Student: The target is a gamma-glutamylcyclotransferase AIG2-like domain-containing protein from Cytophagales.

Target sequence: MSESNLFAFYGSLRRGMHNYEHYKTQLEYIETTRISGYALFALEDYPYVVRSNKETDLLVIEIFKIEDQNTREHIHRLELEAGYVFEWIDVEGKKVGIYLFERPTNNSRVESGDWVEFFGVKHR

Starting antibody Fv: VH: EVQLQQSGAELVKPGSSVKISCKTSGDDFLFLYMNWVKQSHGKSLEWIGNIKPYDGDTRYNQKFKGKATLTVDKSSSTAYIQLNSLTSEDSAVYYCAREGPPKLDAGGYIMDYWGQGTTLTVSS VL: DIVMTQSPASLSASVGDTVTITCRASEFISRYLTWYQQKQGGSPQLLVYAASKLEDAVPSRFSGSGSGTQFSLKINRLQPEDFGTYYCQHGDRPPFAFGGGTKLEIK

This is the structural model for those sequences.
């Protein structure tokens, strides 16, 4: 299995969010895009994403390149401690890591698929 | 267990400089910001700034720019604050305080472990 | 810059009393609010984070609440060891700031 240094973030590690601020000098922003088949939910003030396999379920992601292995290991531990699981996905022919939640709870759906937009509106 | 050990009390003359140390153990020193906090008259707490040892990223409260300089020594897991051009208004207890590890399900910037404090007395 | 306004500045209470300390942020900070306890002669210690989550080993008689700009810390059935000074702190973005403190004294 070939390694990839590309990661998709959709929540607190997106630009303008607090965990991005912590890591920003260790992350290289590549692009913002949308992927289908993923449903975004709000657990109070925290996002989670589950695989839905519905083409109408769009998720806004930011792709970052993370060159430093210690940074990747730190973020991996952060995500796993929060209960997310790691997966490799294909985004426009590129192998990209993403952190997903395995099962939804009875929490609010974020219909837009855009956490930064949702969080900004909710907290105005 | 995380421990932050600060250097001892200082009695200095106006106009001088002082350097206070904060040595950490049992800690992820490189990837967590080390904060410095001033406590005047045993009550008022003021955030001075912080530094991330990994890359030296340093942030200052504007009030303390020019007064305080934050540095680190990675090999000894030690953070430093240098205070310049001392006056009686600089007499206070100075704390180092570690940034709590980022958490996806916990909000905001937290200072989870504090040093014992260093009393600085600037005598006339 | 975000300013934290804490009240009251001091409070006298008896063992067994229930007290409430309030903290107001000048700007919206979501739940990015932390409470510290500083006992006489000691350093501040983390008590409550994310507005309402208790740090390990903190007794359940402490409770934090609030979101946005209004927050409170409630202490039920005060014990002798609860007397000291309490600080709120916003953790939204630099510069970070503390409330002015609430000194809780034995009546």
């Amino acid at each position: 299995m070939s390694e990839s240094n590309l990661f998709a973030f959709y929540g607190s590690l997106r630009r303008g969010m607090h965990n991005y601020e912590h890591y920003k000098t260790q992350l290289e922003y590549i692009e913002t895009t949308r992927i289908s088949g993923y449903a975004l939910f709000a657990l109070e003030d925290y996002p989670y994403v589950v695989r839905s396999n519905k083409e109408t379920d769009l998720l806004v992601i930011e792709i970052f390149k993370i060159e430093d292995q210690n940074t990747r290991e730190h973020i991996h531990r952060l995500e796993l401690e929060a209960g997310y699981v790691f997966e490799w996905i294909d985004v426009e022919g590129k192998k990209v890591g993403i952190y997903l939640f395995e099962r939804p709870t009875n929490n609010s759906r974020v219909e837009s698929g855009d956490w930064v937009e949702f969080f900004g509106v909710k907290h105005r | 267990e995380v421990q932050l050990q600060q250097s001892g009390a200082e009695l200095v003359k106006p106009g001088s400089s002082v350097k206070i140390s904060c040595k950490t153990s049992g800690d992820d020193f490189l990837f967590l910001y080390m904060n410095w906090v001033k406590q005047s008259h045993g009550k008022s707490l003021e955030w001075i700034g912080n530094i991330k040892p990994y890359d030296g990223d340093t942030r200052y409260n504007q009030k303390f720019k020019g007064k305080a300089t934050l540095t680190v020594d990675k090999s000894s897991s030690t953070a430093y604050i240098q205070l310049n051009s001392l006056t009686s208004e600089d007499s206070a207890v100075y704390y180092c305080a570690r940034e709590g590890p980022p958490k996806l399900d916990a909000g905001g910037y937290i200072m989870d472990y504090w040093g014992q404090g260093t009393t600085l007395t600037v005598s006339s | 810059d975000i300013v934290m306004t804490q009240s009251p500045a001091s409070l006298s209470a008896s063992v067994g009393d229930t007290v409430t300390i309030t903290c107001r942020a000048s700007e919206f900070i979501s739940r990015y609010l932390t409470w510290y306890q500083q006992k006489q002669g000691g350093s501040p210690q983390l008590l409550v984070y994310a507005a309402s989550k208790l740090e390990d080993a903190v007794p359940s008689r402490f409770s934090g609440s609030g979101s946005g700009t209004q927050f409170s810390l409630k202490i039920n059935r005060l014990q002798p060891e609860d007397f000291g000074t309490y600080y709120c702190q916003h953790g939204d973005r630099p510069p970070f700031a503390f409330g002015g403190g609430t000194k809780l004294e034995i009546k």

Tutor: All structures here are computer models, and the effects on binding are predicted from them rather than measured.

Student: Numbering each chain sequentially, what does VH Lys52His/Asp105Gly do?

Tutor: Lys52 hydrogen-bonds to the backbone of target His22, while Asp105 grazes target Tyr46. The pair is predicted to destabilize the complex, and no reliable binding pose emerges. A shorter side chain at 52 or a looser CDR-H3 could be responsible. We keep the starting design.

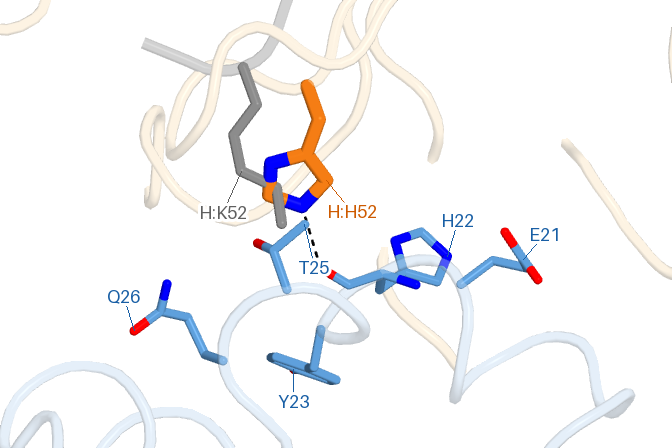
VH Lys52His near target Glu21, His22 and Thr25, with the old side chain gray, the new one orange and target residues blue. Here and below, any dashes link polar atoms that lie close in one sampled model; only those that persist from model to model count as bonds in the text.

Student: What about VH Tyr54Gly/Ala106Gly?

Tutor: Tyr54, in CDR-H2, rests against target Gln26 and Asp68 and hydrogen-bonds to the latter. Ala106 has no stable contact. Predicted affinity increases, making this the best design so far. Neither glycine holds onto the target, but VH Tyr33 now meets target His22, and VH Arg59 bonds to the backbone of target Glu21. Less bulk or more flexibility may let the loops settle differently.

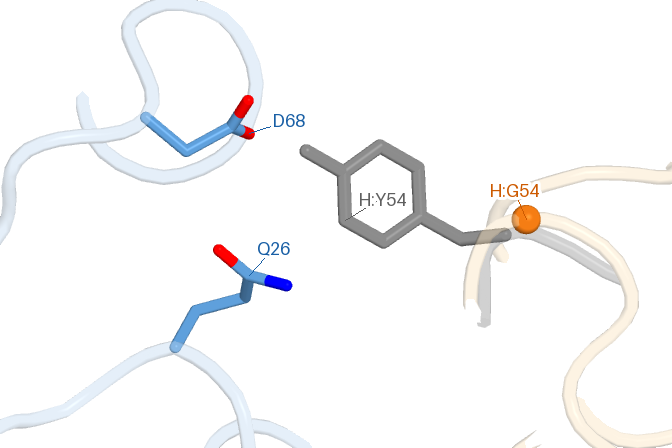
VH Tyr54Gly beside target Gln26 and Asp68.

Student: And adding VH Asp55His/Glu99Ile?

Tutor: Asp55 hydrogen-bonds to target Thr25, and Glu99 both touches and hydrogen-bonds to target His22. This design is expected to be a much weaker binder, with no trustworthy pose. Isoleucine cannot replace the carboxylate's bond to histidine, which is one plausible cause, though both acidic groups go at once.

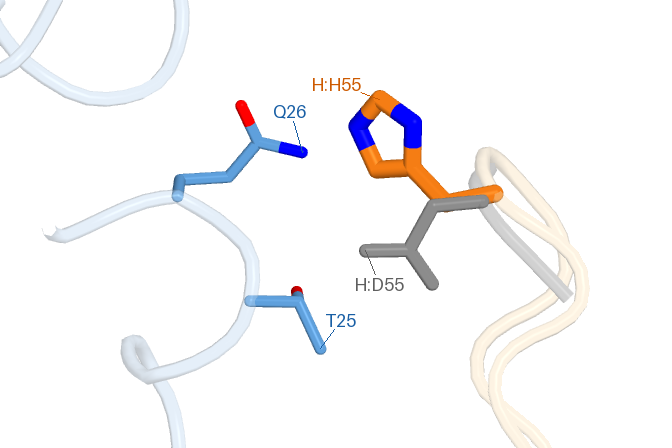
VH Asp55His, overlaid on the earlier design's pose, near target Thr25 and Gln26.

Student: How does VH Asp57Lys with VL Phe28Tyr fare?

Tutor: Asp57 lies against target Thr25, and Phe28, in CDR-L1, against target His123. The design scores far below the best so far. Its placement is too uncertain to show whether the reversed charge or the added hydroxyl is the trouble.

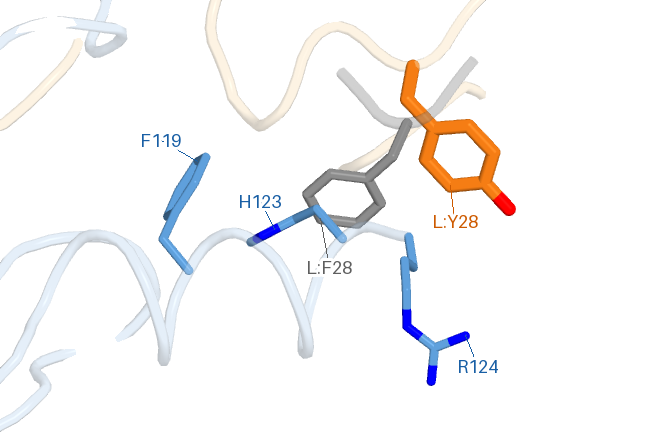
VL Phe28Tyr near target Phe119, His123 and Arg124.

Student: Suppose we use leucines, VH Asp55Leu with VL Phe28Leu?

Tutor: These replace the hydrogen-bond partner of target Thr25 and the ring against target His123. Predicted affinity decreases sharply, and the binder finds no dependable position. Leucine offers neither a polar group nor a flat aromatic face, so either site could suffer.

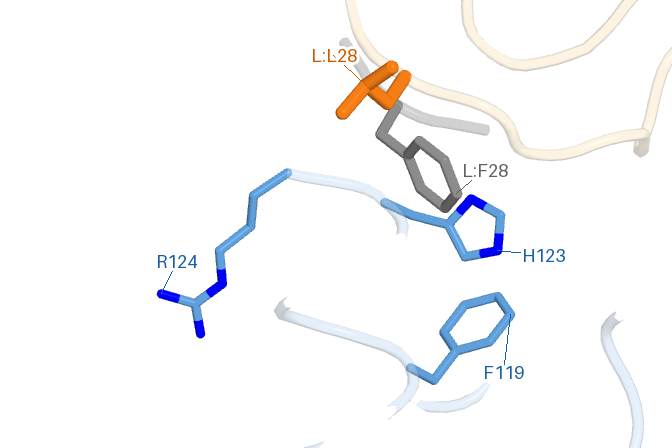
VL Phe28Leu alongside target Phe119, His123 and Arg124.

Student: What happens with VH Leu104Gly and VL Phe28Val/Tyr32Val?

Tutor: Leu104, in CDR-H3, nestles among target Tyr46, Leu78, Glu79, Ala82 and Tyr84. Phe28 meets target His123, while Tyr32 hydrogen-bonds to target His18 and lies against it and Phe119. The design underperforms heavily in silico and has no credible pose. Shrinking all these side chains probably removes too much buried surface.

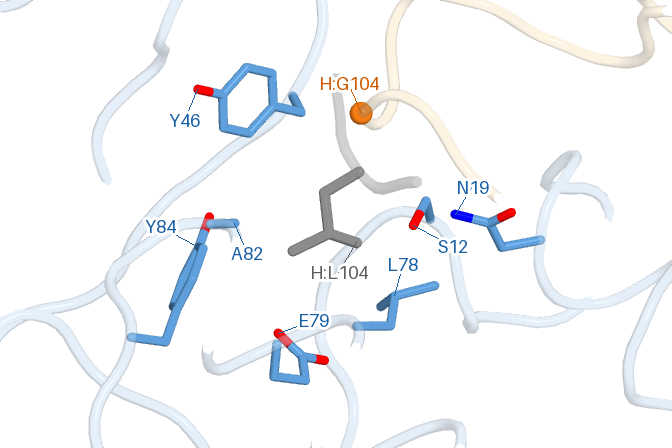
VH Leu104Gly, overlaid on the earlier design's pose, among target Tyr46, Leu78, Glu79, Ala82 and Tyr84.

Student: And VH Leu32Met with VL Phe28Pro/Pro94Ser?

Tutor: Leu32 only brushes target His22, Pro94 brushes target Glu21, and Phe28 covers target His123. The combination is predicted to destabilize the complex greatly, again leaving the pose unresolved. Adding one proline and removing another may reshape the VL loops. Every Phe28 replacement has fared badly, but always alongside other substitutions.

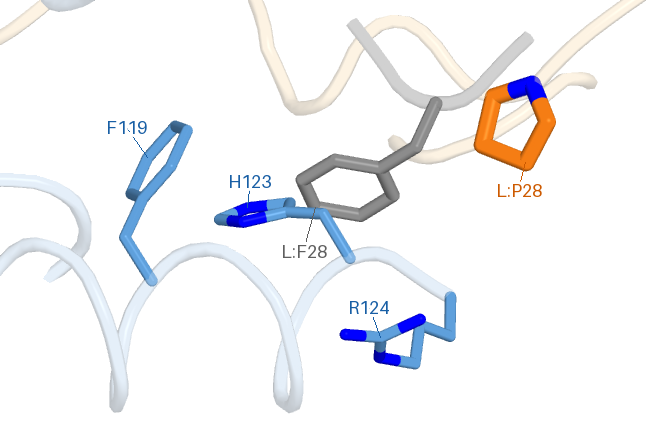
VL Phe28Pro near target Phe119, His123 and Arg124.

Student: What does VH Leu104Met with VL Arg31Gly/Arg93Ser do?

Tutor: Leu104 occupies the patch around target Leu78 and Tyr84. Arg31 forms salt bridges with target Glu44 and Asp45, whereas Arg93 has no lasting contact. This design is expected to be a weaker binder. Methionine keeps most of leucine's contacts but loses target Tyr46, and neither Gly31 nor Ser93 engages the target. The missing salt bridges are a likely cost, though their effect isn't isolated.

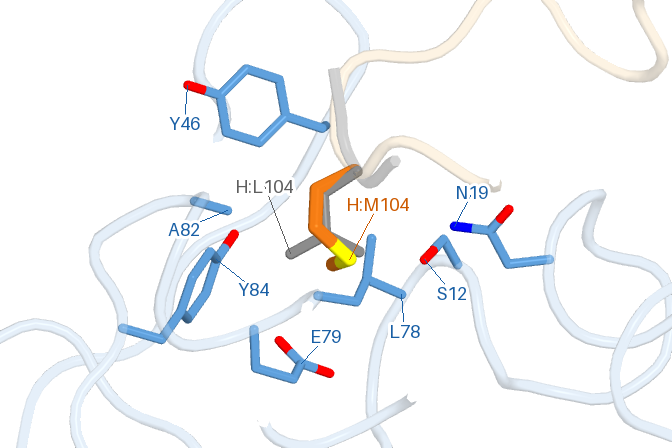
VH Leu104Met among target Tyr46, Leu78, Glu79, Ala82 and Tyr84.

Student: How about VH Pro102Leu/Leu104Tyr?

Tutor: Pro102 sits against target His22 and Tyr23, and Leu104 is still in the patch by target Leu78. The pair scores far below the best design so far, without a convincing pose. Larger side chains may crowd the site, and losing proline may loosen CDR-H3.

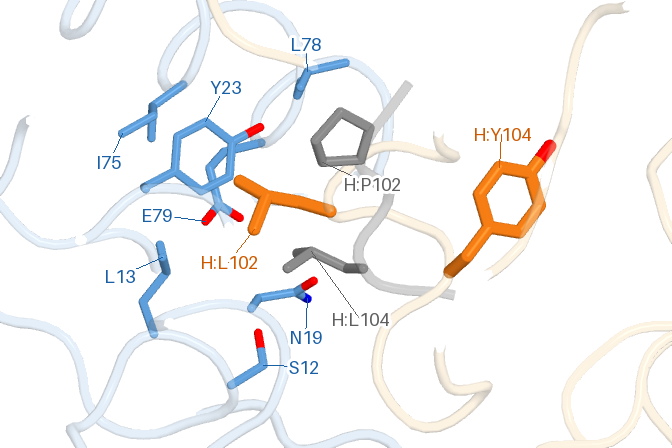
VH Pro102Leu/Leu104Tyr near target Asn19, Tyr23, Leu78 and Glu79.

Student: What comes of VH Tyr33Phe/Gly100Pro?

Tutor: Tyr33 leans on target His22, and Gly100 makes no consistent contact. The pair is predicted to stabilize the complex and becomes the best design so far. Phe33 keeps the ring contact, and Pro100 just reaches His22. VH Asp28 gains a hydrogen bond to target His74, and VH Phe31 meets target Thr71. Meanwhile VH Asp57, Arg59 and Pro102 lose contacts with target Thr25, the Glu21 backbone and Tyr23, respectively. Proline may stiffen CDR-H3 in a useful shape, but dropping the hydroxyl could also contribute.

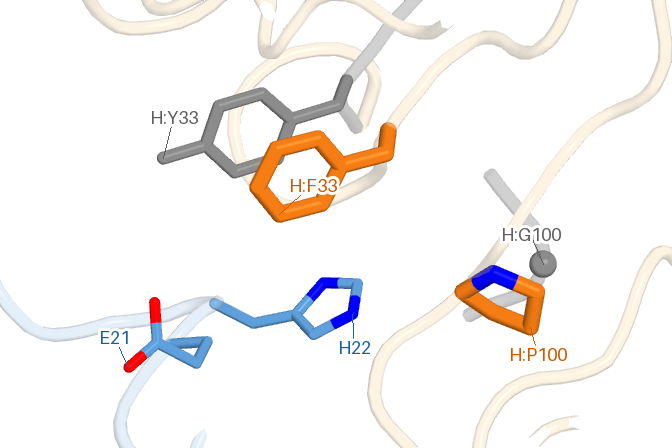
VH Tyr33Phe/Gly100Pro beside target Glu21 and His22.

Student: On that background, what about VH Leu32Ile/Lys52His/Asp105Gly?

Tutor: Leu32 skims target His22, Lys52 touches that residue and bonds to its backbone, and Asp105 rests on target Tyr46. Predicted affinity is essentially unchanged, so these substitutions aren't kept. Ile32 and His52 preserve the old contacts, while Gly105 hardly reaches Tyr46. VL Tyr32 gains contact with target Asp45, but VH Asp55 loses its bond to target Thr25 and VH Leu104 leaves target Leu78. Histidine can apparently serve at 52, so the earlier Lys52His/Asp105Gly result seems to depend on the surrounding sequence.

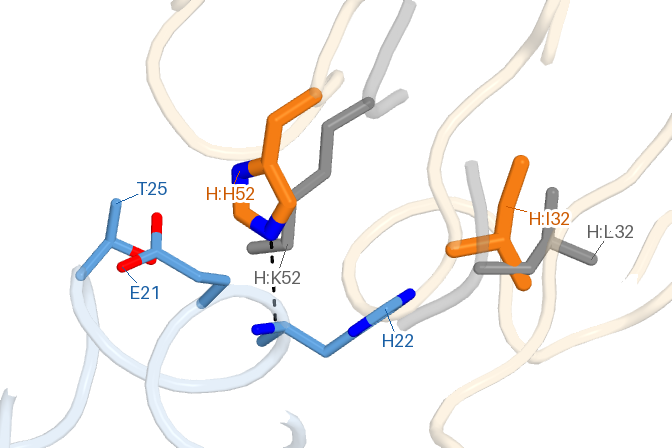
VH Lys52His and Leu32Ile near target Glu21, His22 and Thr25.

Student: And VH Asp105Gly with VL Lys53Arg?

Tutor: Asp105 lies on target Tyr46, and Lys53, in CDR-L2, is just within reach of target Glu44. This design underperforms the best so far in silico. Arg53 makes a salt bridge with Glu44, and VH Leu104 picks up Tyr46, but Gly105 has only glancing contacts. VH Glu99 loses target His22, and VH Pro102 loses target His18. A shift in CDR-H3 may cost more than the new salt bridge provides.

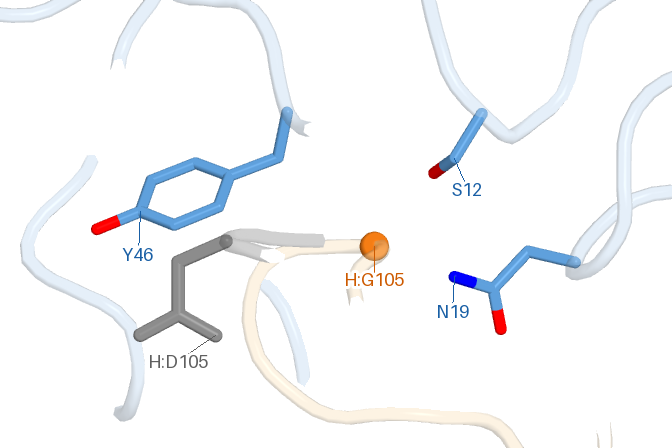
VH Asp105Gly near target Ser12, Asn19 and Tyr46, with the old binder overlaid on the new pose.

Student: What does VH Leu32Ile/Lys52His/Pro53Ala give?

Tutor: Leu32 and Lys52 meet target His22 as before, and Pro53 has no regular contact. The design scores above the best so far and takes its place. Ile32 still skims His22, His52 keeps both the packing and the backbone bond, and Ala53 makes no stable contact. VH Asp55 loses its bond to target Thr25, and VH Asp57 approaches the like-charged target Glu21, so the contacts don't explain the gain. Compared with Leu32Ile/Lys52His/Asp105Gly, this design both keeps Asp105 and removes Pro53, and either could matter.

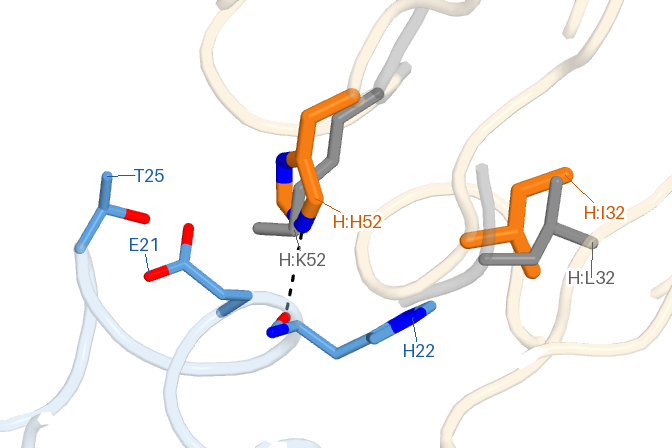
VH Lys52His and Leu32Ile beside target Glu21, His22 and Thr25.

Student: What about VH Glu99Lys with VL Ser30Ala?

Tutor: Glu99 hydrogen-bonds to target His22, and Ser30 to target Asp45. Predicted affinity decreases steeply, and no reliable pose remains. Alanine lacks the hydroxyl, and lysine, like isoleucine earlier, cannot accept a hydrogen bond from histidine. Either loss may contribute.

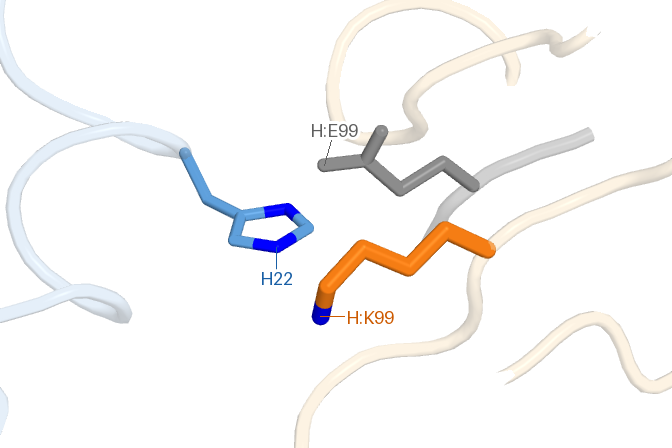
VH Glu99Lys next to target His22.

Student: Which design is best overall?

Tutor: The one carrying VH Leu32Ile/Tyr33Phe/Lys52His/Pro53Ala/Tyr54Gly/Gly100Pro/Ala106Gly, with VL unchanged. It is expected to be a much stronger binder than the starting design, although its modelled interface is only moderately certain.

Its sequence is: VH: EVQLQQSGAELVKPGSSVKISCKTSGDDFLFIFMNWVKQSHGKSLEWIGNIHAGDGDTRYNQKFKGKATLTVDKSSSTAYIQLNSLTSEDSAVYYCAREPPPKLDGGGYIMDYWGQGTTLTVSS VL: DIVMTQSPASLSASVGDTVTITCRASEFISRYLTWYQQKQGGSPQLLVYAASKLEDAVPSRFSGSGSGTQFSLKINRLQPEDFGTYYCQHGDRPPFAFGGGTKLEIK

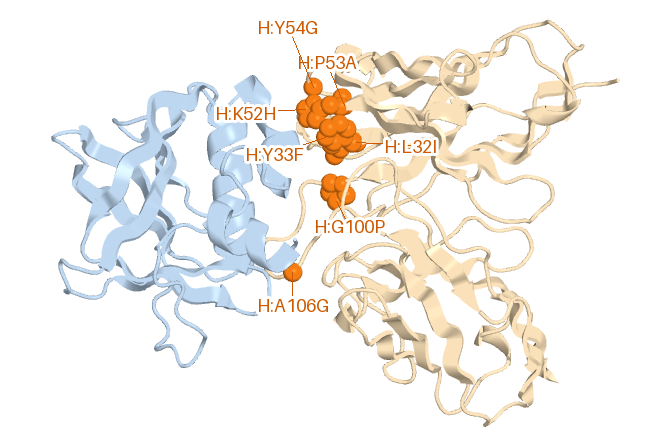
The whole final complex, with the target pale blue, the binder pale orange and side chains that differ from the start as orange spheres.

Student: So what does this target want from a binder?

Tutor: The predictions favor surrounding target His22 with rings and hydrogen-bond partners: VH Phe31, Phe33, His52, Glu99, Pro101, Pro102 and Tyr109. They favor a medium-sized aliphatic side chain, VH Leu104, in the patch by target Leu78, Ala82 and Tyr84, with VH Asp105 against target Tyr46. On VL, aromatic Phe28 and Tyr32 cover target His123, His18 and Phe119, while Arg31 supplies positive charge to target Glu44 and Asp45, and Ser30 offers Asp45 a hydroxyl.

They disfavor designs that replace VH Asp55 or Glu99, reverse the charge at VH Asp57, greatly shrink or enlarge VH Leu104, or remove those VL aromatics or Arg31. Since the substitutions came in groups, each warning is an inference. The improved designs combine conservative swaps near target His22 or removal of VH Tyr54 with glycine or proline changes that probably alter loop shape.